Nanobody variants against a Bacteroidales SGNH hydrolase-type esterase

The target is an SGNH hydrolase-type esterase domain-containing protein from Bacteroidales.

Target sequence: MKRIFMGLLLSMFVTAAAAQEKKYTDHYYERVAQFEAEAPIGQNDIVFLGNSLTEGGRWSEFFAETQARLQKKGGAIRNRGIIGDTAEGIADRLDEITKGKPKKIFLLCGVNDISHDLTLDQIAARLENLVSRIRSESPKTKLYLQSILPFNESFKRYKNLNGKTWMVAELNVMLKQIADKYKVEFLNIYPLFLEEGTARLNPSITSDGLHLNAEGYEIWKSAIEKYVK

Starting nanobody, numbered sequentially along the chain: EVQLVESGGGLVQPGRSLTLSCAASGFTLNFYLMGWYRQAPGKQRELVAAIFGESTFYADSVKGRFTISRDNAKNSIYLQMNSLRPEDTALYYCALLEPPLDSSSLGLPEYWGQGTQVTVSS

Structure prediction before any mutation:
Amino acid sequence: MKRIFMGLLLSMFVTAAAAQEKKYTDHYYERVAQFEAEAPIGQNDIVFLGNSLTEGGRWSEFFAETQARLQKKGGAIRNRGIIGDTAEGIADRLDEITKGKPKKIFLLCGVNDISHDLTLDQIAARLENLVSRIRSESPKTKLYLQSILPFNESFKRYKNLNGKTWMVAELNVMLKQIADKYKVEFLNIYPLFLEEGTARLNPSITSDGLHLNAEGYEIWKSAIEKYVK
Amino acid sequence: EVQLVESGGGLVQPGRSLTLSCAASGFTLNFYLMGWYRQAPGKQRELVAAIFGESTFYADSVKGRFTISRDNAKNSIYLQMNSLRPEDTALYYCALLEPPLDSSSLGLPEYWGQGTQVTVSS
């Protein structure tokens, strides 16, 4: 009697809870759970923060000498990229990072915000909020704000980016202004990824018009390696 | 041309181990979202494990027993399957996935291998 009655009550309660709409993907919550299971971020860590471009990066391998040096002090290079993530999604998980007061943060995000039909002003406000929060919550952390990378609509793989190539350069101008306002170093890596004479992602360094191949990641690695020390 | 070739399947007894391999050609898999799917008789194909950058992901049914890995020199991914159970019997596929923009589930598979059969039986 009690077990059957408890099962029915639990089933009804679970059903009501399951009706509640998720804010982010299952992948987002799985990544956050992985972060929570890891050793907390600390002062000897270098954090790479962003979306799929960051999650896909092999940062500890790219910067193996730095990784080894950090490990001697109980630190590491930490990958905090999440596929599909936006400035809002990063903001909602930022406490796990800033609470640790890491040595450095390398932030790159914005392309998924573009894909969500936000205006330039809406995206810039979200990115400014991230920069402002990091500066306020972890003022000794060296924040490197990286320009948003280009994409290439001719691949026709991401319908939500159609007609939006122009937004990347405009947002990068606004990001430079944000970096100046908050006295944050701006790493303008965007031009290095362009097809010469265009605003499009170089087709030789991507397979889908957005994500980078090995050559694309080598460009990124080379562009920032002097700061990842 | 993109090709994915799985190998390492076979018949094994419950509790034993197998290692599946997937060799990729036509692209360098190092920076792509790669995964293992499986399809049991009469069931839909399901994600088993995925690897992207330094991140790995597992279905709940295989966590702690299966390990995905990547060997960049061989342009291959692997699935180490330990403590195999009859429920793990399936055709196992290697897949190249597309990361989603809109925060849906992990990307839909773009390319598949032919599959390798794993049978766990007494």

All structures and changes in binding described here are computed predictions, and none has been confirmed by measurement.

The first variant is F31G, in the binder's CDR1, where F31 rests against target R58, F62, A214 and Y217. It is predicted to associate less readily than the parent, meaning the best design so far. No reliable pose emerges, but glycine has no side chain, so the likely cost is leaving that patch uncovered. F31 stays.

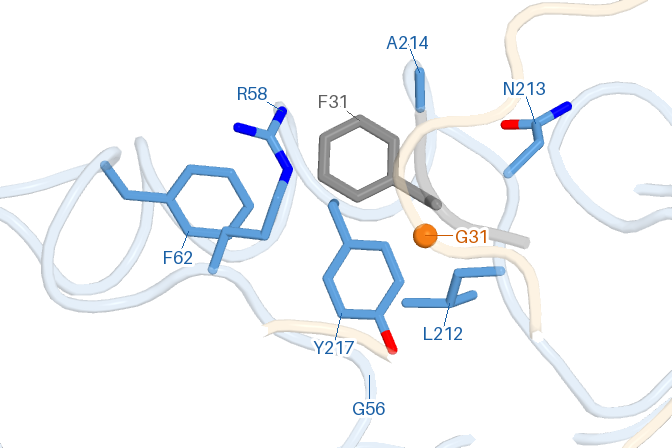
F31G near target R58, F62, A214 and Y217, with the old side chain in gray, the new residue in orange and target residues in blue. The close-ups each come from a single predicted structure, whose polar contacts are dashed; the text goes by what most predictions agree on, which may be fewer bonds.

Next is P99L in CDR3, where the proline contacts target I83 and H211. This variant shows improved predicted binding and becomes the parent. L99 keeps both contacts and adds a backbone hydrogen bond to target Y158. Because that bond uses the main chain, the benefit may come from how the loop sits more than from leucine itself.

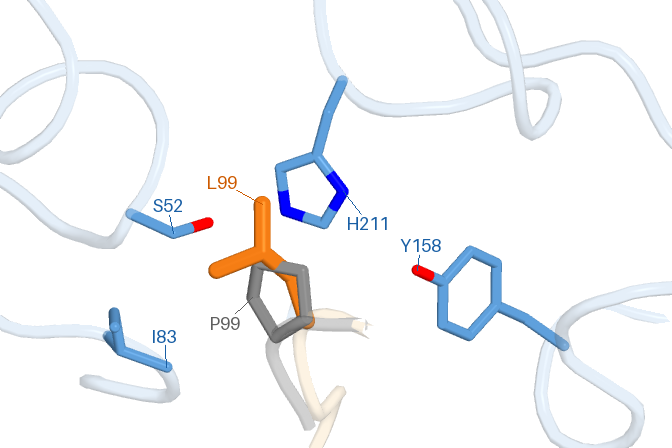
P99L with target S52, I83, Y158 and H211.

G53T/E110P changes a CDR2 glycine whose backbone hydrogen-bonds to target R58, and a CDR3 glutamate that forms a salt bridge with target R157. With this pair, predicted binding weakens sharply, and neither edit is kept. The binder cannot be placed with confidence. A branched threonine might crowd the target surface, or proline might distort CDR3, but the two effects cannot be separated.

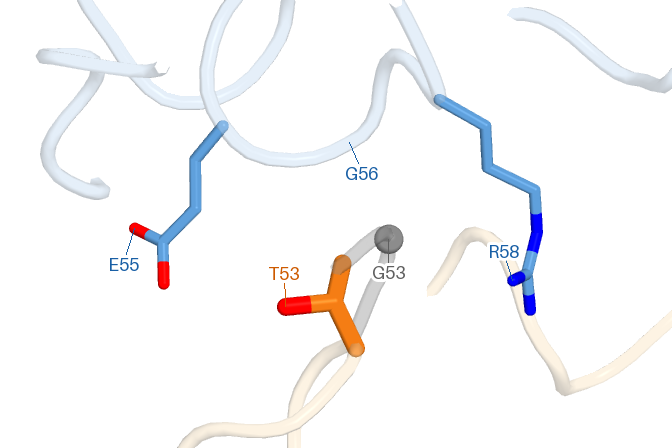
G53T with target E55, G56 and R58.

N30S/F31Y edits two neighbors in CDR1. In the parent, N30 only grazes target R58, while F31 lies against target R58, F62, N213, A214 and Y217. Predicted binding after these edits: improved, so both carry forward. S30 now packs against target R58 and hydrogen-bonds to it, and Y31 keeps the ring contacts while adding its own bond to that arginine. The pose also shifts, and binder N72 gains a hydrogen bond to target E61. Hydroxyls are plausible partners for an arginine, though neither edit can take the credit alone.

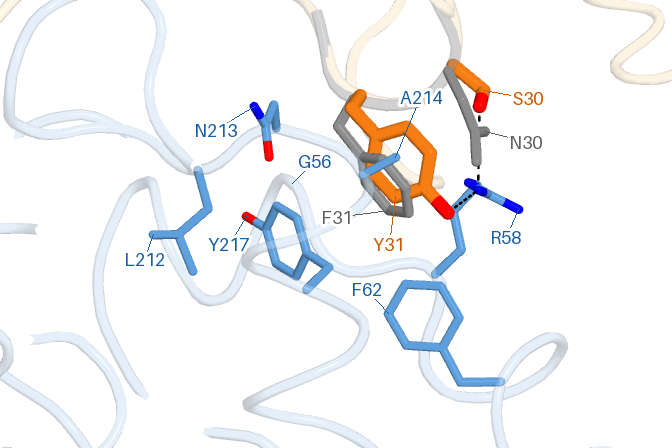
N30S/F31Y with target R58, F62, N213, A214 and Y217.

Y31D/L99F replaces that tyrosine, bonded to target R58 and lying over the F62 patch, along with the leucine contacting target I83, H211 and Y158. Think of it as a large downgrade to predicted binding, which leaves the parent in place. There is no dependable pose to inspect. Aspartate could in principle pair with the arginine, but it probably covers the nonpolar patch poorly, and phenylalanine may be too bulky at binder position 99.

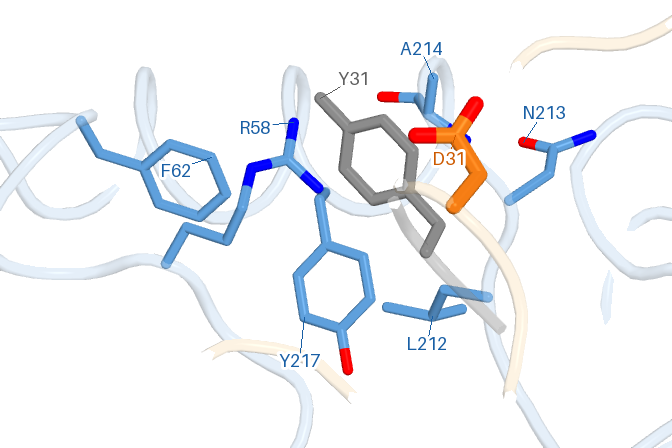
Y31D with target R58, F62, N213, A214 and Y217.

G53A/F57Y sits in CDR2, where G53 lightly brushes target E55, G56 and R58, and F57 contacts target E30. Modelled binding deteriorates after these edits, and both are dropped. Locally the contacts look reasonable: A53 meets target G56, and Y57 hydrogen-bonds to target H27 and E55 while packing against H27 and R31. Binder K63 also gains a salt bridge to target E30. However, binder S30 and F52 lose their packing against target R58 and S52 respectively, and binder N72 loses its bond to target E61. Those losses may outweigh the gains.

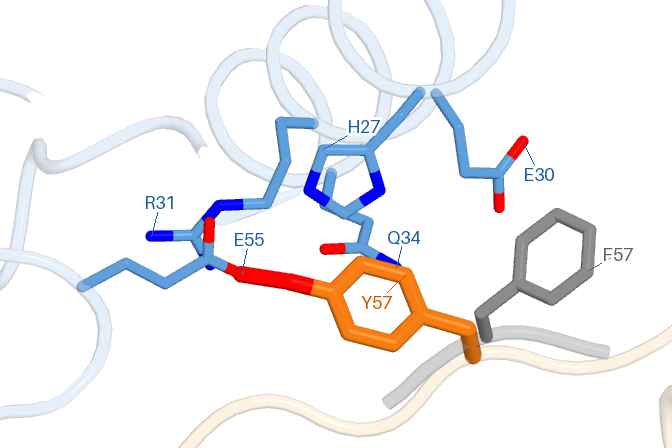
F57Y with target H27, E30, R31, Q34 and E55.

Y31H/S104R changes the tyrosine on the target's R58 and F62 patch, plus a CDR3 serine that only skims target T25 and D26. This variant is predicted to associate far less readily than the parent and is set aside. Its placement is uncertain. Histidine is smaller and more polar than tyrosine and may fill the patch badly, although the new arginine could also be responsible.

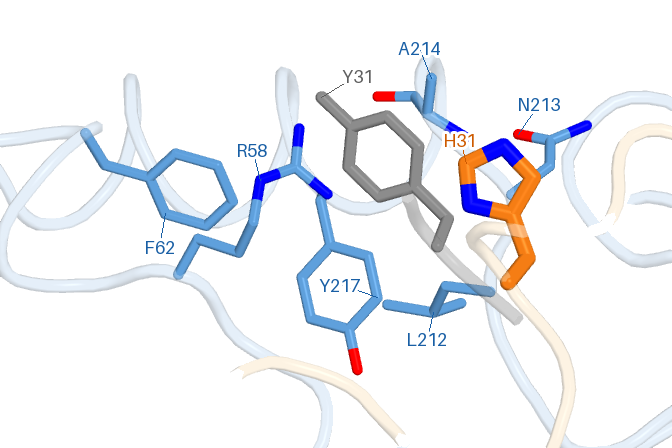
Y31H with target R58, F62, N213, A214 and Y217.

L99P/P100S returns proline to binder position 99 and removes the one next door. Both old residues contact target I83, and L99 also touches target H211 and bonds through its backbone to Y158. The variant shows improved computed binding and becomes the parent. P99 keeps all of those contacts, so the backbone bond does not require leucine, while S100 only grazes target I83 and G84. The pose shifts, bringing binder L106 onto target I83 and binder K63 into a salt bridge with target E30, though binder E98 now sits near the like-charged target D208. Serine may let the loop settle differently, but it was not tested alone.

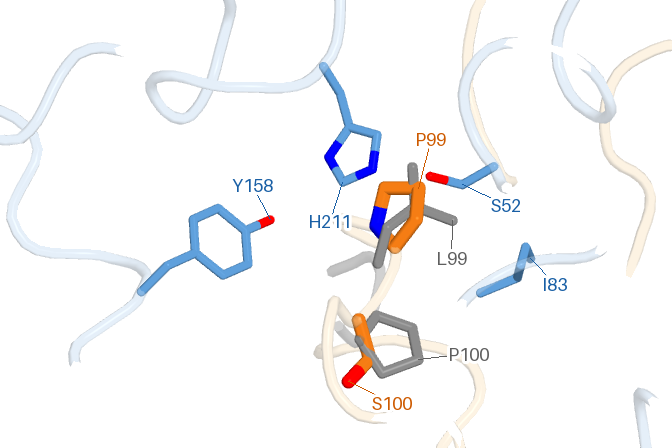
L99P/P100S with target S52, I83, Y158 and H211.

L106R replaces the CDR3 leucine now lying against target H27 and I83. With this edit, predicted binding holds about steady, and the parent keeps L106. R106 still packs against target H27, hydrogen-bonds to it and forms a salt bridge with target E30. Meanwhile the I83 contact goes, binder K63 loses its own bridge to E30, and binder S55 stops packing against target R31. It looks like one salt bridge traded for another, with little net change.

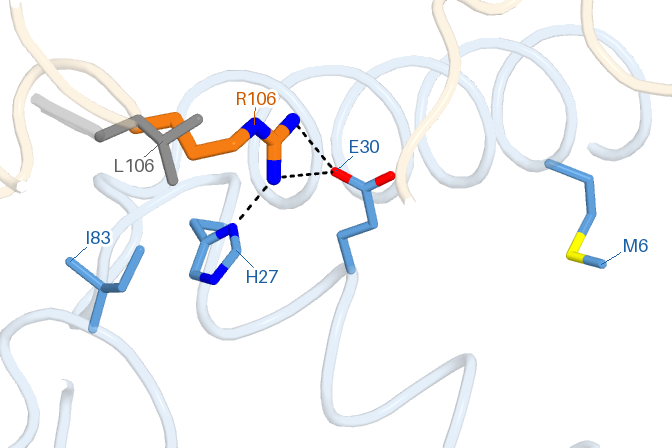
L106R with target H27, E30 and I83.

F52Q changes the CDR2 ring that sits against target S52, E55, G56 and I83. Predicted binding after this edit: greatly reduced, so F52 stays. No trustworthy pose results, but a single edit pins the loss on this position. A flexible, polar glutamine probably cannot replace the broad nonpolar face that phenylalanine offers to the target's glycine and isoleucine.

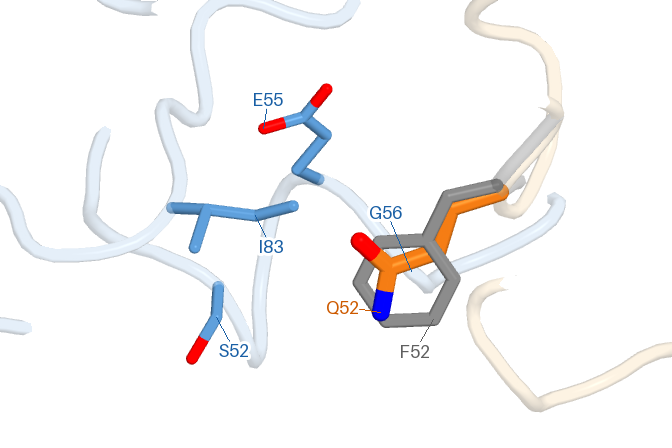
F52Q with target S52, E55, G56 and I83.

S55A removes the hydroxyl from a CDR2 serine that contacts target R31 and hydrogen-bonds to target E55. Think of it as roughly neutral for predicted binding, with the parent unchanged. A55 makes only glancing contact with target R31, Q34 and E55. Binder K63 loses its bridge to target E30, and binder L101 its contact with target L161. The contacts do not explain why this costs so little, though exposed polar bonds often add little because water competes for them.

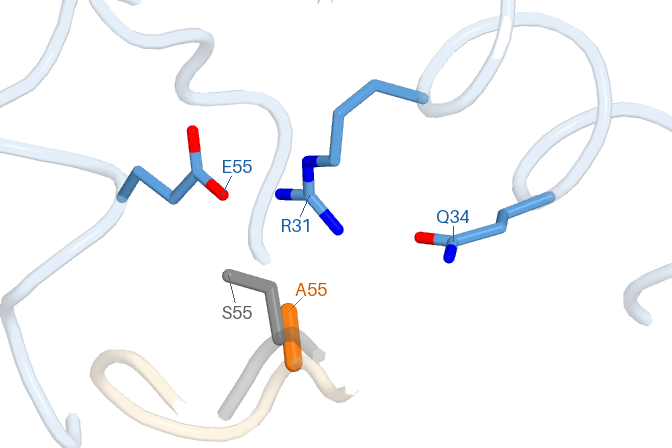
S55A with target R31, Q34 and E55.

S30E/G53L replaces the serine that holds target R58 through packing and both backbone and side-chain hydrogen bonds, and the glycine that skims target E55 through R58. Computed binding deteriorates severely after these edits, and neither is kept. The variant has no convincing pose. Every replacement of binder G53 so far has accompanied a loss, which suggests there is little room there, but each came with a second edit. Here glutamate may also fail to reproduce serine's close fit, despite its complementary charge.

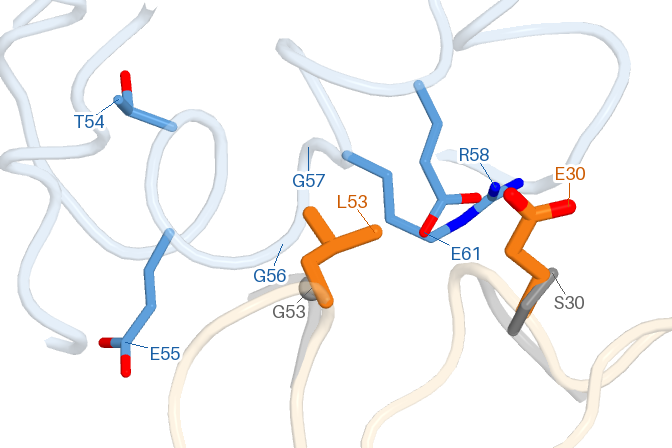
S30E/G53L laid onto the parent's pose, with target E55, G56, G57, R58 and E61.

L101T/E110K is in CDR3, where L101 packs against target Y158, L161 and L210, and E110 forms the salt bridge with target R157. The variant is predicted to associate more readily than the parent, and takes its place. T101 keeps the Y158 contact and makes backbone hydrogen bonds to target S115 and H116, while K110 bonds to the backbone of target S207. These bonds may more than repay the lost salt bridge and nonpolar contacts, although either edit could be driving the gain.

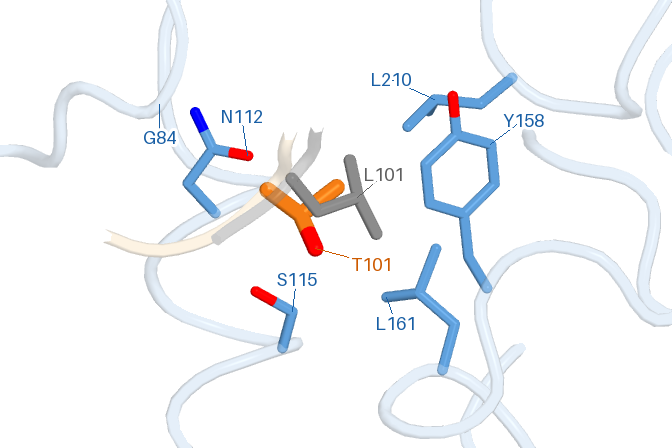
L101T with target S115, Y158, L161 and L210.

Y31F/P109Y removes the hydroxyl from the tyrosine bonded to target R58, and replaces a CDR3 proline whose backbone bonds to target R157. This variant shows greatly reduced predicted binding and is not kept. F31 still covers target R58, F62, A214 and Y217, but lacks the hydrogen bond and the N213 contact, and Y109 finds no stable partner. Binder S30 also loses its packing and backbone bond with target R58, while binder F57 gains a contact with target D26. A looser hold on both target arginines is a plausible cause, with each edit's share unknown.

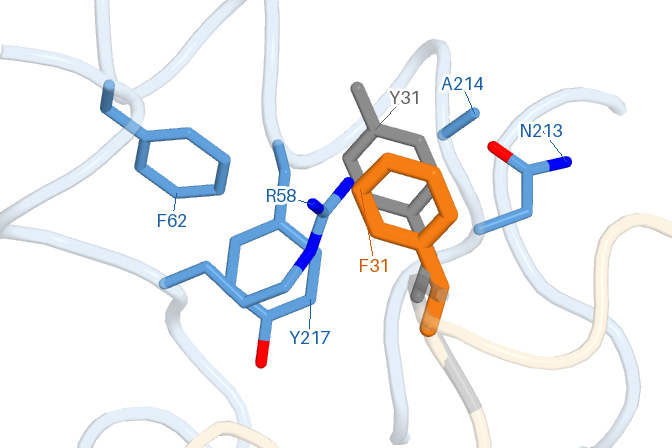
Y31F with target R58, F62, N213, A214 and Y217.

The best design overall is therefore the parent produced by L101T/E110K. It differs from the start by N30S/F31Y/P100S/L101T/E110K, is predicted to bind far better, and has a confidently modelled interface.

Final sequence: EVQLVESGGGLVQPGRSLTLSCAASGFTLSYYLMGWYRQAPGKQRELVAAIFGESTFYADSVKGRFTISRDNAKNSIYLQMNSLRPEDTALYYCALLEPSTDSSSLGLPKYWGQGTQVTVSS

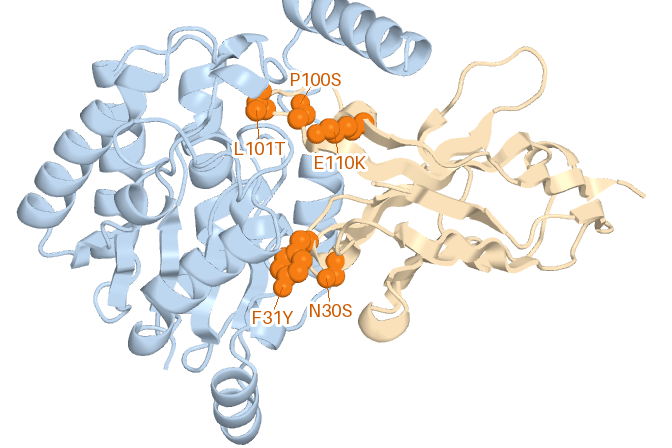
The whole final complex, with the target in pale blue, the binder in pale orange and side chains that differ from the start as orange spheres.

For this target, the predictions favor two aromatic anchors on the binder. One is phenylalanine at 52, against target G56 and I83. The other is a large ring at 31, over target F62, A214 and Y217, best as tyrosine paired with serine at 30 so that both hydrogen-bond to target R58. In CDR3, they favor P99 with S100, placing the proline against target I83 and H211, and T101 with K110, bonding to target S115, H116 and S207. Binder G53 and P109 are safest left alone, although that evidence comes only from paired edits.

Binder position 55 tolerates alanine and 106 tolerates arginine, with no predicted gain from either. The predictions argue against glycine at 31 or glutamine at 52 and, less directly, against aspartate or histidine at 31 and added bulk at 53. They also give no reason to chase a new salt bridge or hydrogen bond when it displaces contacts elsewhere in the interface.